An exposed loop glutamate marked one edge of the site on the target, a Streptomyces allene oxide cyclase barrel-like domain-containing protein. The site also included strands bearing hydrophobic, polar and basic side chains. All structures were computed, and every statement about binding rests on prediction rather than measurement.

Target sequence: MANEVQGHYEVIRLHGDLTGTKRLNDGDPETGVGNKVLITEKLSRNGSKYGFSATMCTQAGGPLKPTPENPTTQLCSGVYNLDNGQVTWQNTLAVTREGVPAPWKTAITGGTGAYENARGYILVNGEKRDYTVYLVRTSSS

Starting nanobody (VHH): QLQLVESGGGLVQAGGSMRLSCAASRNSGNFIFGWHRQAPGKQRELVAKIDFENTKYADSVKGRFTISRDNTKNTVYLQMNSLKVEDTAVYYCAANYILGDWDYWGQGTQVTVSS

Computed backbone of the complex, before any changes:
Amino acid sequence: MANEVQGHYEVIRLHGDLTGTKRLNDGDPETGVGNKVLITEKLSRNGSKYGFSATMCTQAGGPLKPTPENPTTQLCSGVYNLDNGQVTWQNTLAVTREGVPAPWKTAITGGTGAYENARGYILVNGEKRDYTVYLVRTSSS
Amino acid sequence: QLQLVESGGGLVQAGGSMRLSCAASRNSGNFIFGWHRQAPGKQRELVAKIDFENTKYADSVKGRFTISRDNTKNTVYLQMNSLKVEDTAVYYCAANYILGDWDYWGQGTQVTVSS
């Protein structure tokens, strides 16, 4: 069962269907620091179920009402629990009242099973919930 | 730069139904949307809010109004049933991405409920 290959990467294209959201507005009322959003999704690949994910973003800095000159900083992390193992990721985002322009990159921080020692990045289109996982290919030995 | 355009308003008799639409100019699935209304001489009030799949309503419209969204069309709807004369107002669609005040507003559409 071969993944798509692009140069030094194996490529996995995922789509998310939202299964839950929760906004926790218990941070600093003046700045919003500490406010969180939790998101869960079912993940599909080529139209077939392939796993699920959980994401948490926490406002780590910046104002409650950001501008392009003074954006809100969010620290986000999550896990893709896929058929063959897990892929973990983390990023920061500068968020304005217009959101975050898609797409953006997020760093792969690790994995389990088929993704043990995973390196690479995920290209995220958060508005469409499309995620392209670029895994650095390891040498076969 | 999100632009919102309302449609569907007009004249309707009390007890009738009407559906308002709010078309967004780009992908908007991560935005929070609200319908607001402003009757003559009154302050604008939030009528219904949708945040992903989660909805919230003003007490005065619960059971009569339903907010919904179709993300494939980037459109938010307000279904208004059992309309009353006191529902007469200009209805505005609004959106924000970050919690706080509503950042984007449509032009408004007039709803007039006659007795």
């Amino acid at each position: 069962m071969a993944n798509e290959v692009q140069g030094h990467y194996e490529v996995i294209r995922l789509h998310g269907d939202l299964t839950g959201t929760k906004r926790l507005n218990d941070g600093d009322p003046e700045t919003g620091v500490g406010n969180k959003v939790l998101i869960t999704e079912k993940l599909s690949r080529n139209g077939s179920k392939y796993g699920f994910s959980a994401t948490m973003c926490t406002q780590a800095g910046g104002p409650l009402k950001p501008t392009p000159e003074n954006p809100t900083t969010q620290l986000c992390s999550g896990v893709y629990n896929l058929d063959n193992g897990q892929v973990t990721w983390q990023n920061t985002l500068a968020v304005t009242r217009e959101g975050v322009p898609a797409p953006w990159k997020t760093a792969i921080t690790g994995g389990t099973g088929a993704y043990e020692n995973a390196r690479g990045y995920i290209l995220v289109n958060g508005e469409k919930r499309d995620y392209t996982v670029y895994l650095v290919r390891t040498s076969s030995s | 730069q999100l632009q919102l355009v309302e449609s569907g308003g007009g004249l309707v008799q009390a007890g009738g139904s009407m559906r308002l639409s709010c078309a967004a100019s780009r992908n908007s699935g991560n935005f929070i949307f609200g319908w607001h209304r402003q009757a003559p001489g009154k302050q604008r009030e939030l009528v219904a809010k949708i945040d992903f799949e989660n909805t919230k309503y003003a007490d005065s419209v619960k059971g009569r109004f339903t907010i919904s969204r179709d993300n494939t069309k980037n459109t938010v709807y307000l279904q208004m049933n059992s309309l009353k004369v006191e529902d007469t107002a200009v209805y505005y669609c609004a959106a924000n991405y970050i919690l706080g005040d509503w950042d984007y507003w449509g032009q408004g559409t007039q709803v007039t409920v006659s007795s």

Numbering runs sequentially along each chain, not by an antibody scheme, and residues belong to the binder unless marked as the target's. Initially, that glutamate, target E98, was engaged by Q1, R26 and Y104. CDR2 lay against target L18, T21 and R23, while CDR3 reached target K65, P66 and V95. Each mutant was compared with the parent sequence, meaning the best design at that point.

R26E reversed the charge of a CDR1 arginine that formed salt bridges with target E98 and E127 and hydrogen-bonded to the former's backbone. The mutation was predicted to destabilize binding and was dropped. No reliable pose emerged, plausibly because the new carboxylate was repelled by these glutamates.

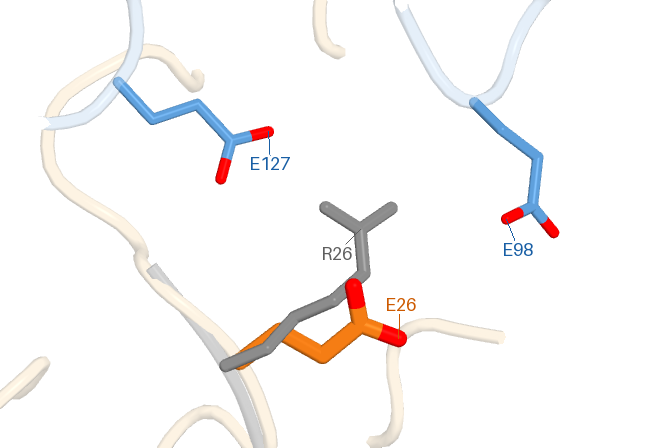
R26E laid onto the parent's pose near target E98 and E127, with the old side chain gray, the new one orange and target residues blue. These views use one predicted model apiece and draw its polar contacts as dashes; the text counts only contacts that most of the models share.

Y97H replaced a CDR3 tyrosine that rested against target V95 and G99. The predicted result was improved binding, and the mutant became the parent sequence. The pose shifted: H97 lay against target E98 and G99, I32 moved from target R23 to T21, and E53 gained a salt bridge with target K42. The smaller ring may have allowed the nanobody to settle differently.

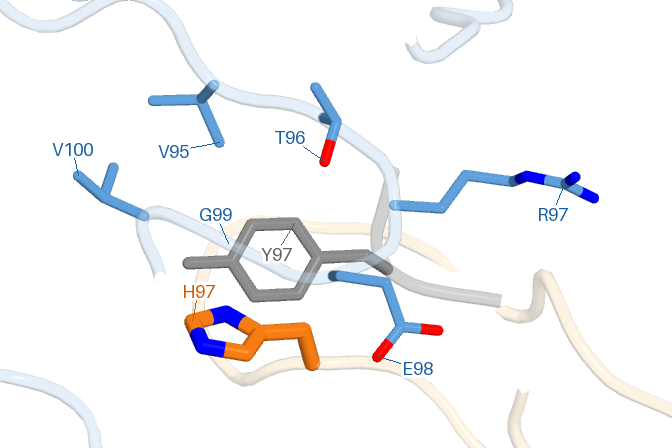
Y97H beside target V95, E98 and G99.

I98M altered a CDR3 residue now nestled among target L18, T21 and I39. Modelled binding strength was far lower than for the parent sequence, which was retained. The mutant could not be placed with confidence. A flexible, unbranched methionine may have fitted this largely hydrophobic patch less well than isoleucine.

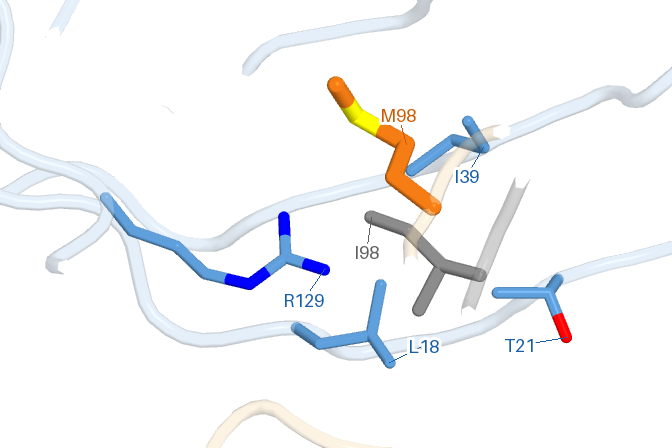
I98M with target L18, T21, I39 and R129.

N54D put a charge on a CDR2 residue that only grazed target T19 and G20. Binding was expected to deteriorate, and N54 was kept. The aspartate found no lasting partner and, despite new contacts elsewhere, the salt bridge from E53 to target K42 disappeared. An added acid beside E53 may have unsettled the loop.

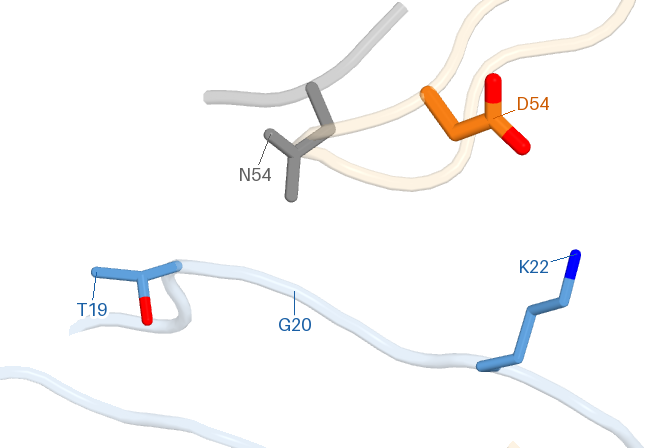
N54D near target T19, G20 and K22.

S28T/N54Q/L99I changed all three CDRs. S28 had no persistent contact, N54 skimmed target T19 and G20, and L99 sat against target C57 and V95 while its backbone bonded to target R23. The combination was computed to be strongly destabilizing for binding and was discarded. No dependable pose was obtained. Branching nearer the backbone at position 99 might have spoiled the fit, but no mutation was tested alone.

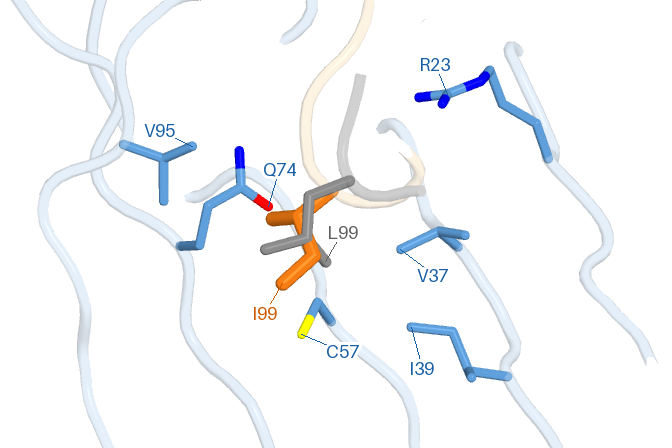
L99I among target R23, C57, Q74 and V95.

Y104S removed a CDR3 ring that leaned on target R97 and hydrogen-bonded to target E98. The prediction was poorer binding, so tyrosine stayed. Serine merely brushed target R97, and D103 lost its contact with that residue. Serine was probably too short to supply either the packing or the hydrogen bond.

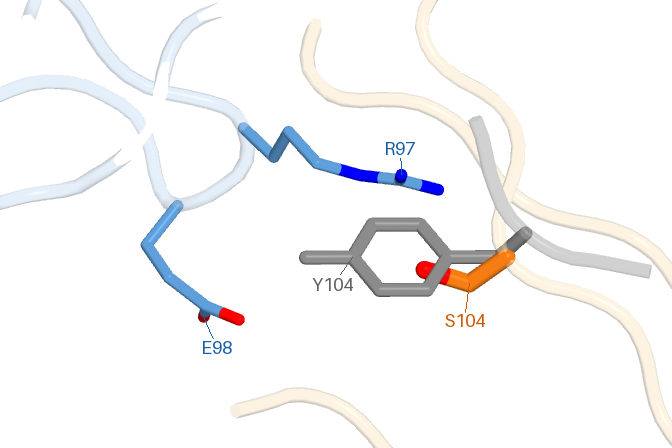
Y104S beside target R97 and E98.

N96R lengthened a CDR3 residue that had no stable contact with the target. Predicted binding strength was higher than for the parent sequence, and the mutation was carried forward with Y97H. The arginine hydrogen-bonded to target T21. Its reach may have outweighed the loss of the R26 salt bridge to target E127 and the L99 backbone bond to target R23.

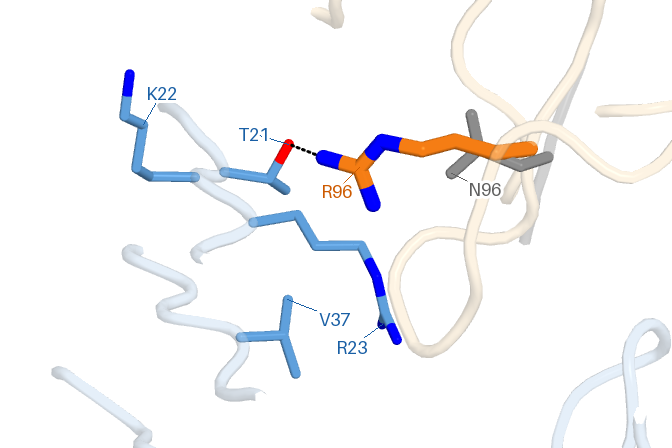
N96R with target T21, K22, R23 and V37.

H97Y restored tyrosine where histidine lay against target E98 and G99. Binding was predicted to deteriorate sharply, and histidine remained. The tyrosine returned to target V95 and G99, while N30 lost hydrogen bonds to target E127 and R129. This again suggested that the smaller ring allowed better seating of the other loops.

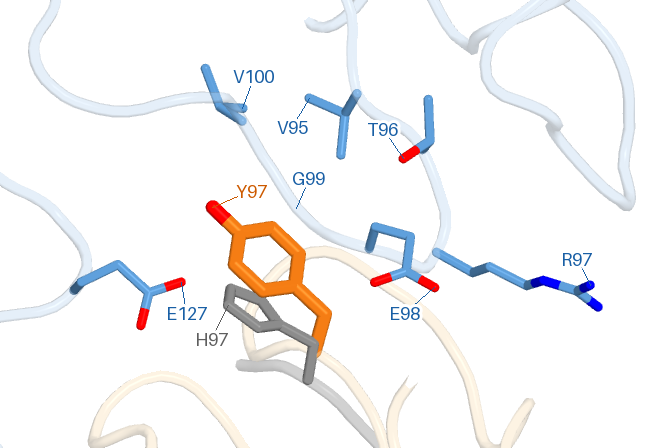
H97Y near target V95, E98, G99 and E127.

F31W enlarged a CDR1 residue in glancing contact with target R97 and E98. The change was modelled as destabilizing for binding and was not kept. Tryptophan pressed against target E98, but N54 lost a hydrogen bond to the backbone of target T19. These small differences did not clearly explain the result.

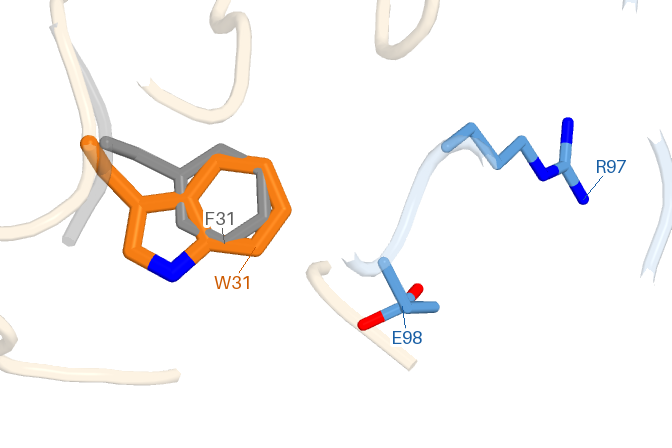
F31W beside target R97 and E98.

N30Q extended a CDR1 amide that hydrogen-bonded to target R129 and the backbone of target G126 and E127. The computed outcome was poorer binding, leaving the parent sequence unchanged. In a shifted pose, glutamine reached target V100, W104, G126 and E127, while F52 left target L18 and D101 no longer lay against target R23. The extra methylene apparently won local contacts at the expense of distant ones.

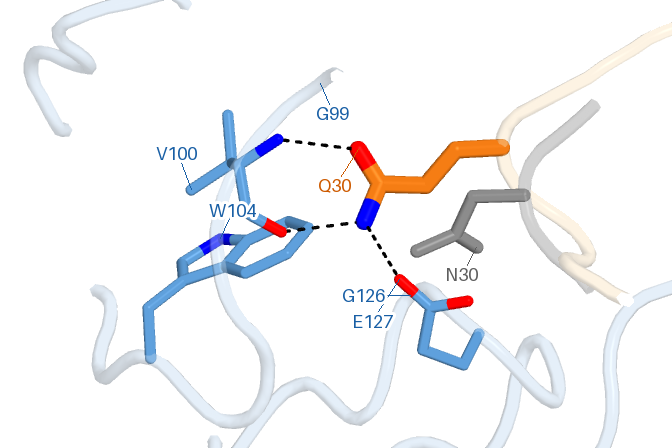
N30Q, with the old binder laid onto the new pose, near target V100, W104, G126 and E127.

R96H replaced the arginine that bonded to target T21. Modelled affinity fell below that of the parent sequence, so R96 was retained. Histidine held no steady contact, the pose moved, and N30 lost its bonds to target E127 and R129. Like asparagine, histidine probably lacked the necessary reach.

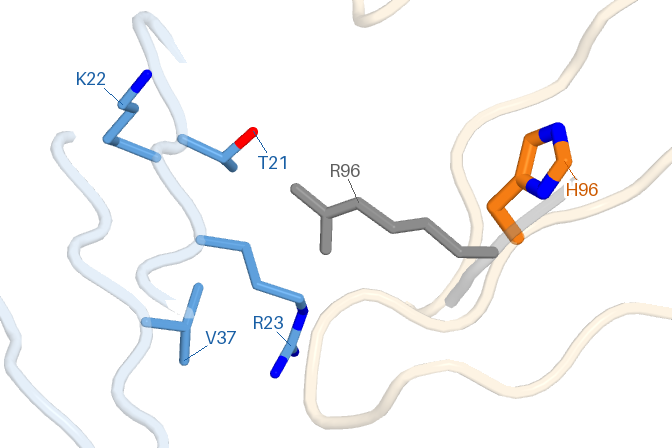
R96H with target T21, K22, R23 and V37.

F52H/R96N/H97Y combined a CDR2 mutation with reversal of both accepted changes. F52 had touched target L18, R96 target T21, and H97 target E98 and G99. Binding was expected to worsen greatly, and the mutant was set aside. H52 stayed on target L18 and bonded to target R129, N96 was disengaged, and Y97 returned to target V95 and G99. Given the result for H97Y alone, the reversions could have accounted for the decline, leaving the effect of F52H unresolved.

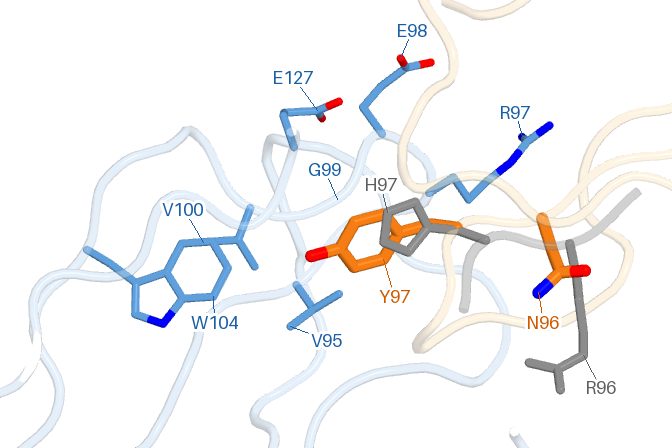
H97Y and R96N with target V95, E98, G99 and E127.

R26Y/G100Y/D101Q removed the salt bridges from R26 to target E98 and from D101 to target R23. D101 had also bonded to target N25, and the G100 backbone to target R23. The set was predicted to destabilize binding and was rejected. In an altered pose, Y26 only brushed target E127, Y100 covered target V95 and G99, and Q101 met target N35 and L64. The new packing may not have repaid the lost charge pairs, although individual effects could not be separated.

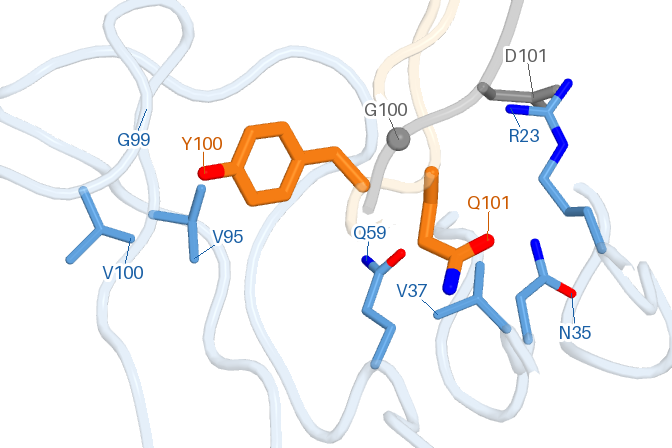
D101Q and G100Y near target R23, N35, V95 and G99.

D101E lengthened the CDR3 acid that paired with target R23 and hydrogen-bonded to target N25. The prediction was much poorer binding, and aspartate was kept. Glutamate preserved the salt bridge but not the bond to target N25. In addition, I98 left target L18, and R96 came close to the like-charged target R23. Side-chain length thus seemed to matter even with the charge conserved.

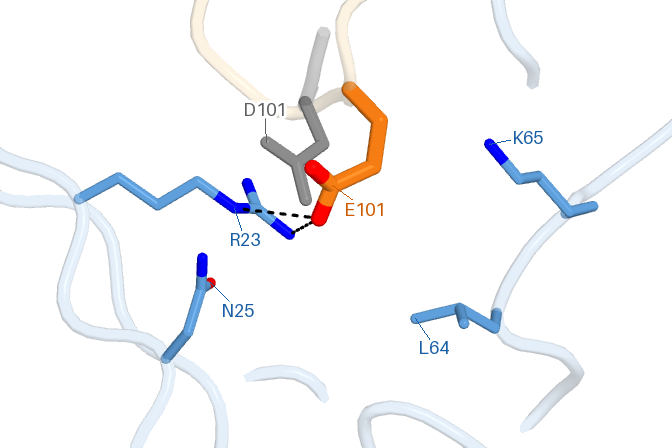
D101E with target R23, N25, L64 and K65.

G29I/G100V/W102D replaced two glycines and a tryptophan. G29 and W102 had lightly touched target R129 and K65, respectively, and the G100 backbone had bonded to target R23. Predicted binding strength was far higher than for the parent sequence, and all three mutations were adopted. I29 lay against target K128, V100 met target P66, and D102 formed salt bridges with target K65 and R97. R26 also regained its bridge to target E127. Added packing and charge complementarity plausibly both helped, but no single mutation could be credited.

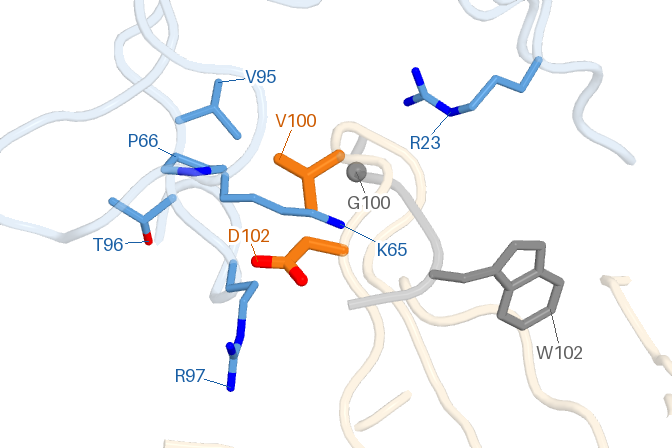
G100V and W102D near target R23, K65, P66 and R97.

The best design overall was G29I/N96R/Y97H/G100V/W102D, which had a confidently modelled interface and was predicted to bind far better than the starting nanobody.

Final sequence: QLQLVESGGGLVQAGGSMRLSCAASRNSINFIFGWHRQAPGKQRELVAKIDFENTKYADSVKGRFTISRDNTKNTVYLQMNSLKVEDTAVYYCAARHILVDDDYWGQGTQVTVSS

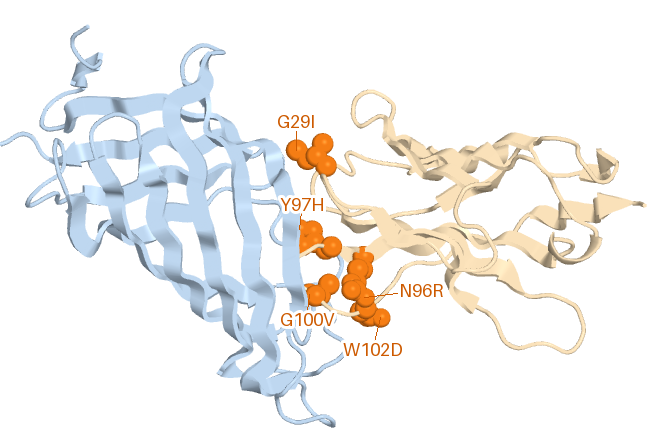
The final complex, with the target pale blue, the binder pale orange and side chains that differ from the start as orange spheres.

Taken together, the predictions favored a hydrophobic CDR3 center flanked by matched charges. I98 lay on target L18, T21 and I39, and L99 on target C57 and V95, with F52 of CDR2 alongside. Around them, R26 faced target E98 and E127, E53 paired with target K42, and a short acid at position 101 met target R23 and N25. An acid at 102 facing target K65 and R97, with aliphatic residues at 29 and 100, was favored as a set.

The models also preferred asparagine at 30 and 54, phenylalanine at 31, histidine at 97, tyrosine at 104 and arginine at 96, although in the final complex R96 sat near target R23 without its earlier hydrogen bond. They disfavored an acid at 26 or 54, a larger ring at 31 or 97, and serine in place of the ring at 104. Even the conservative mutations N30Q, I98M and D101E weakened predicted binding, suggesting that this site called for side chains of a particular length and shape as well as suitable chemistry.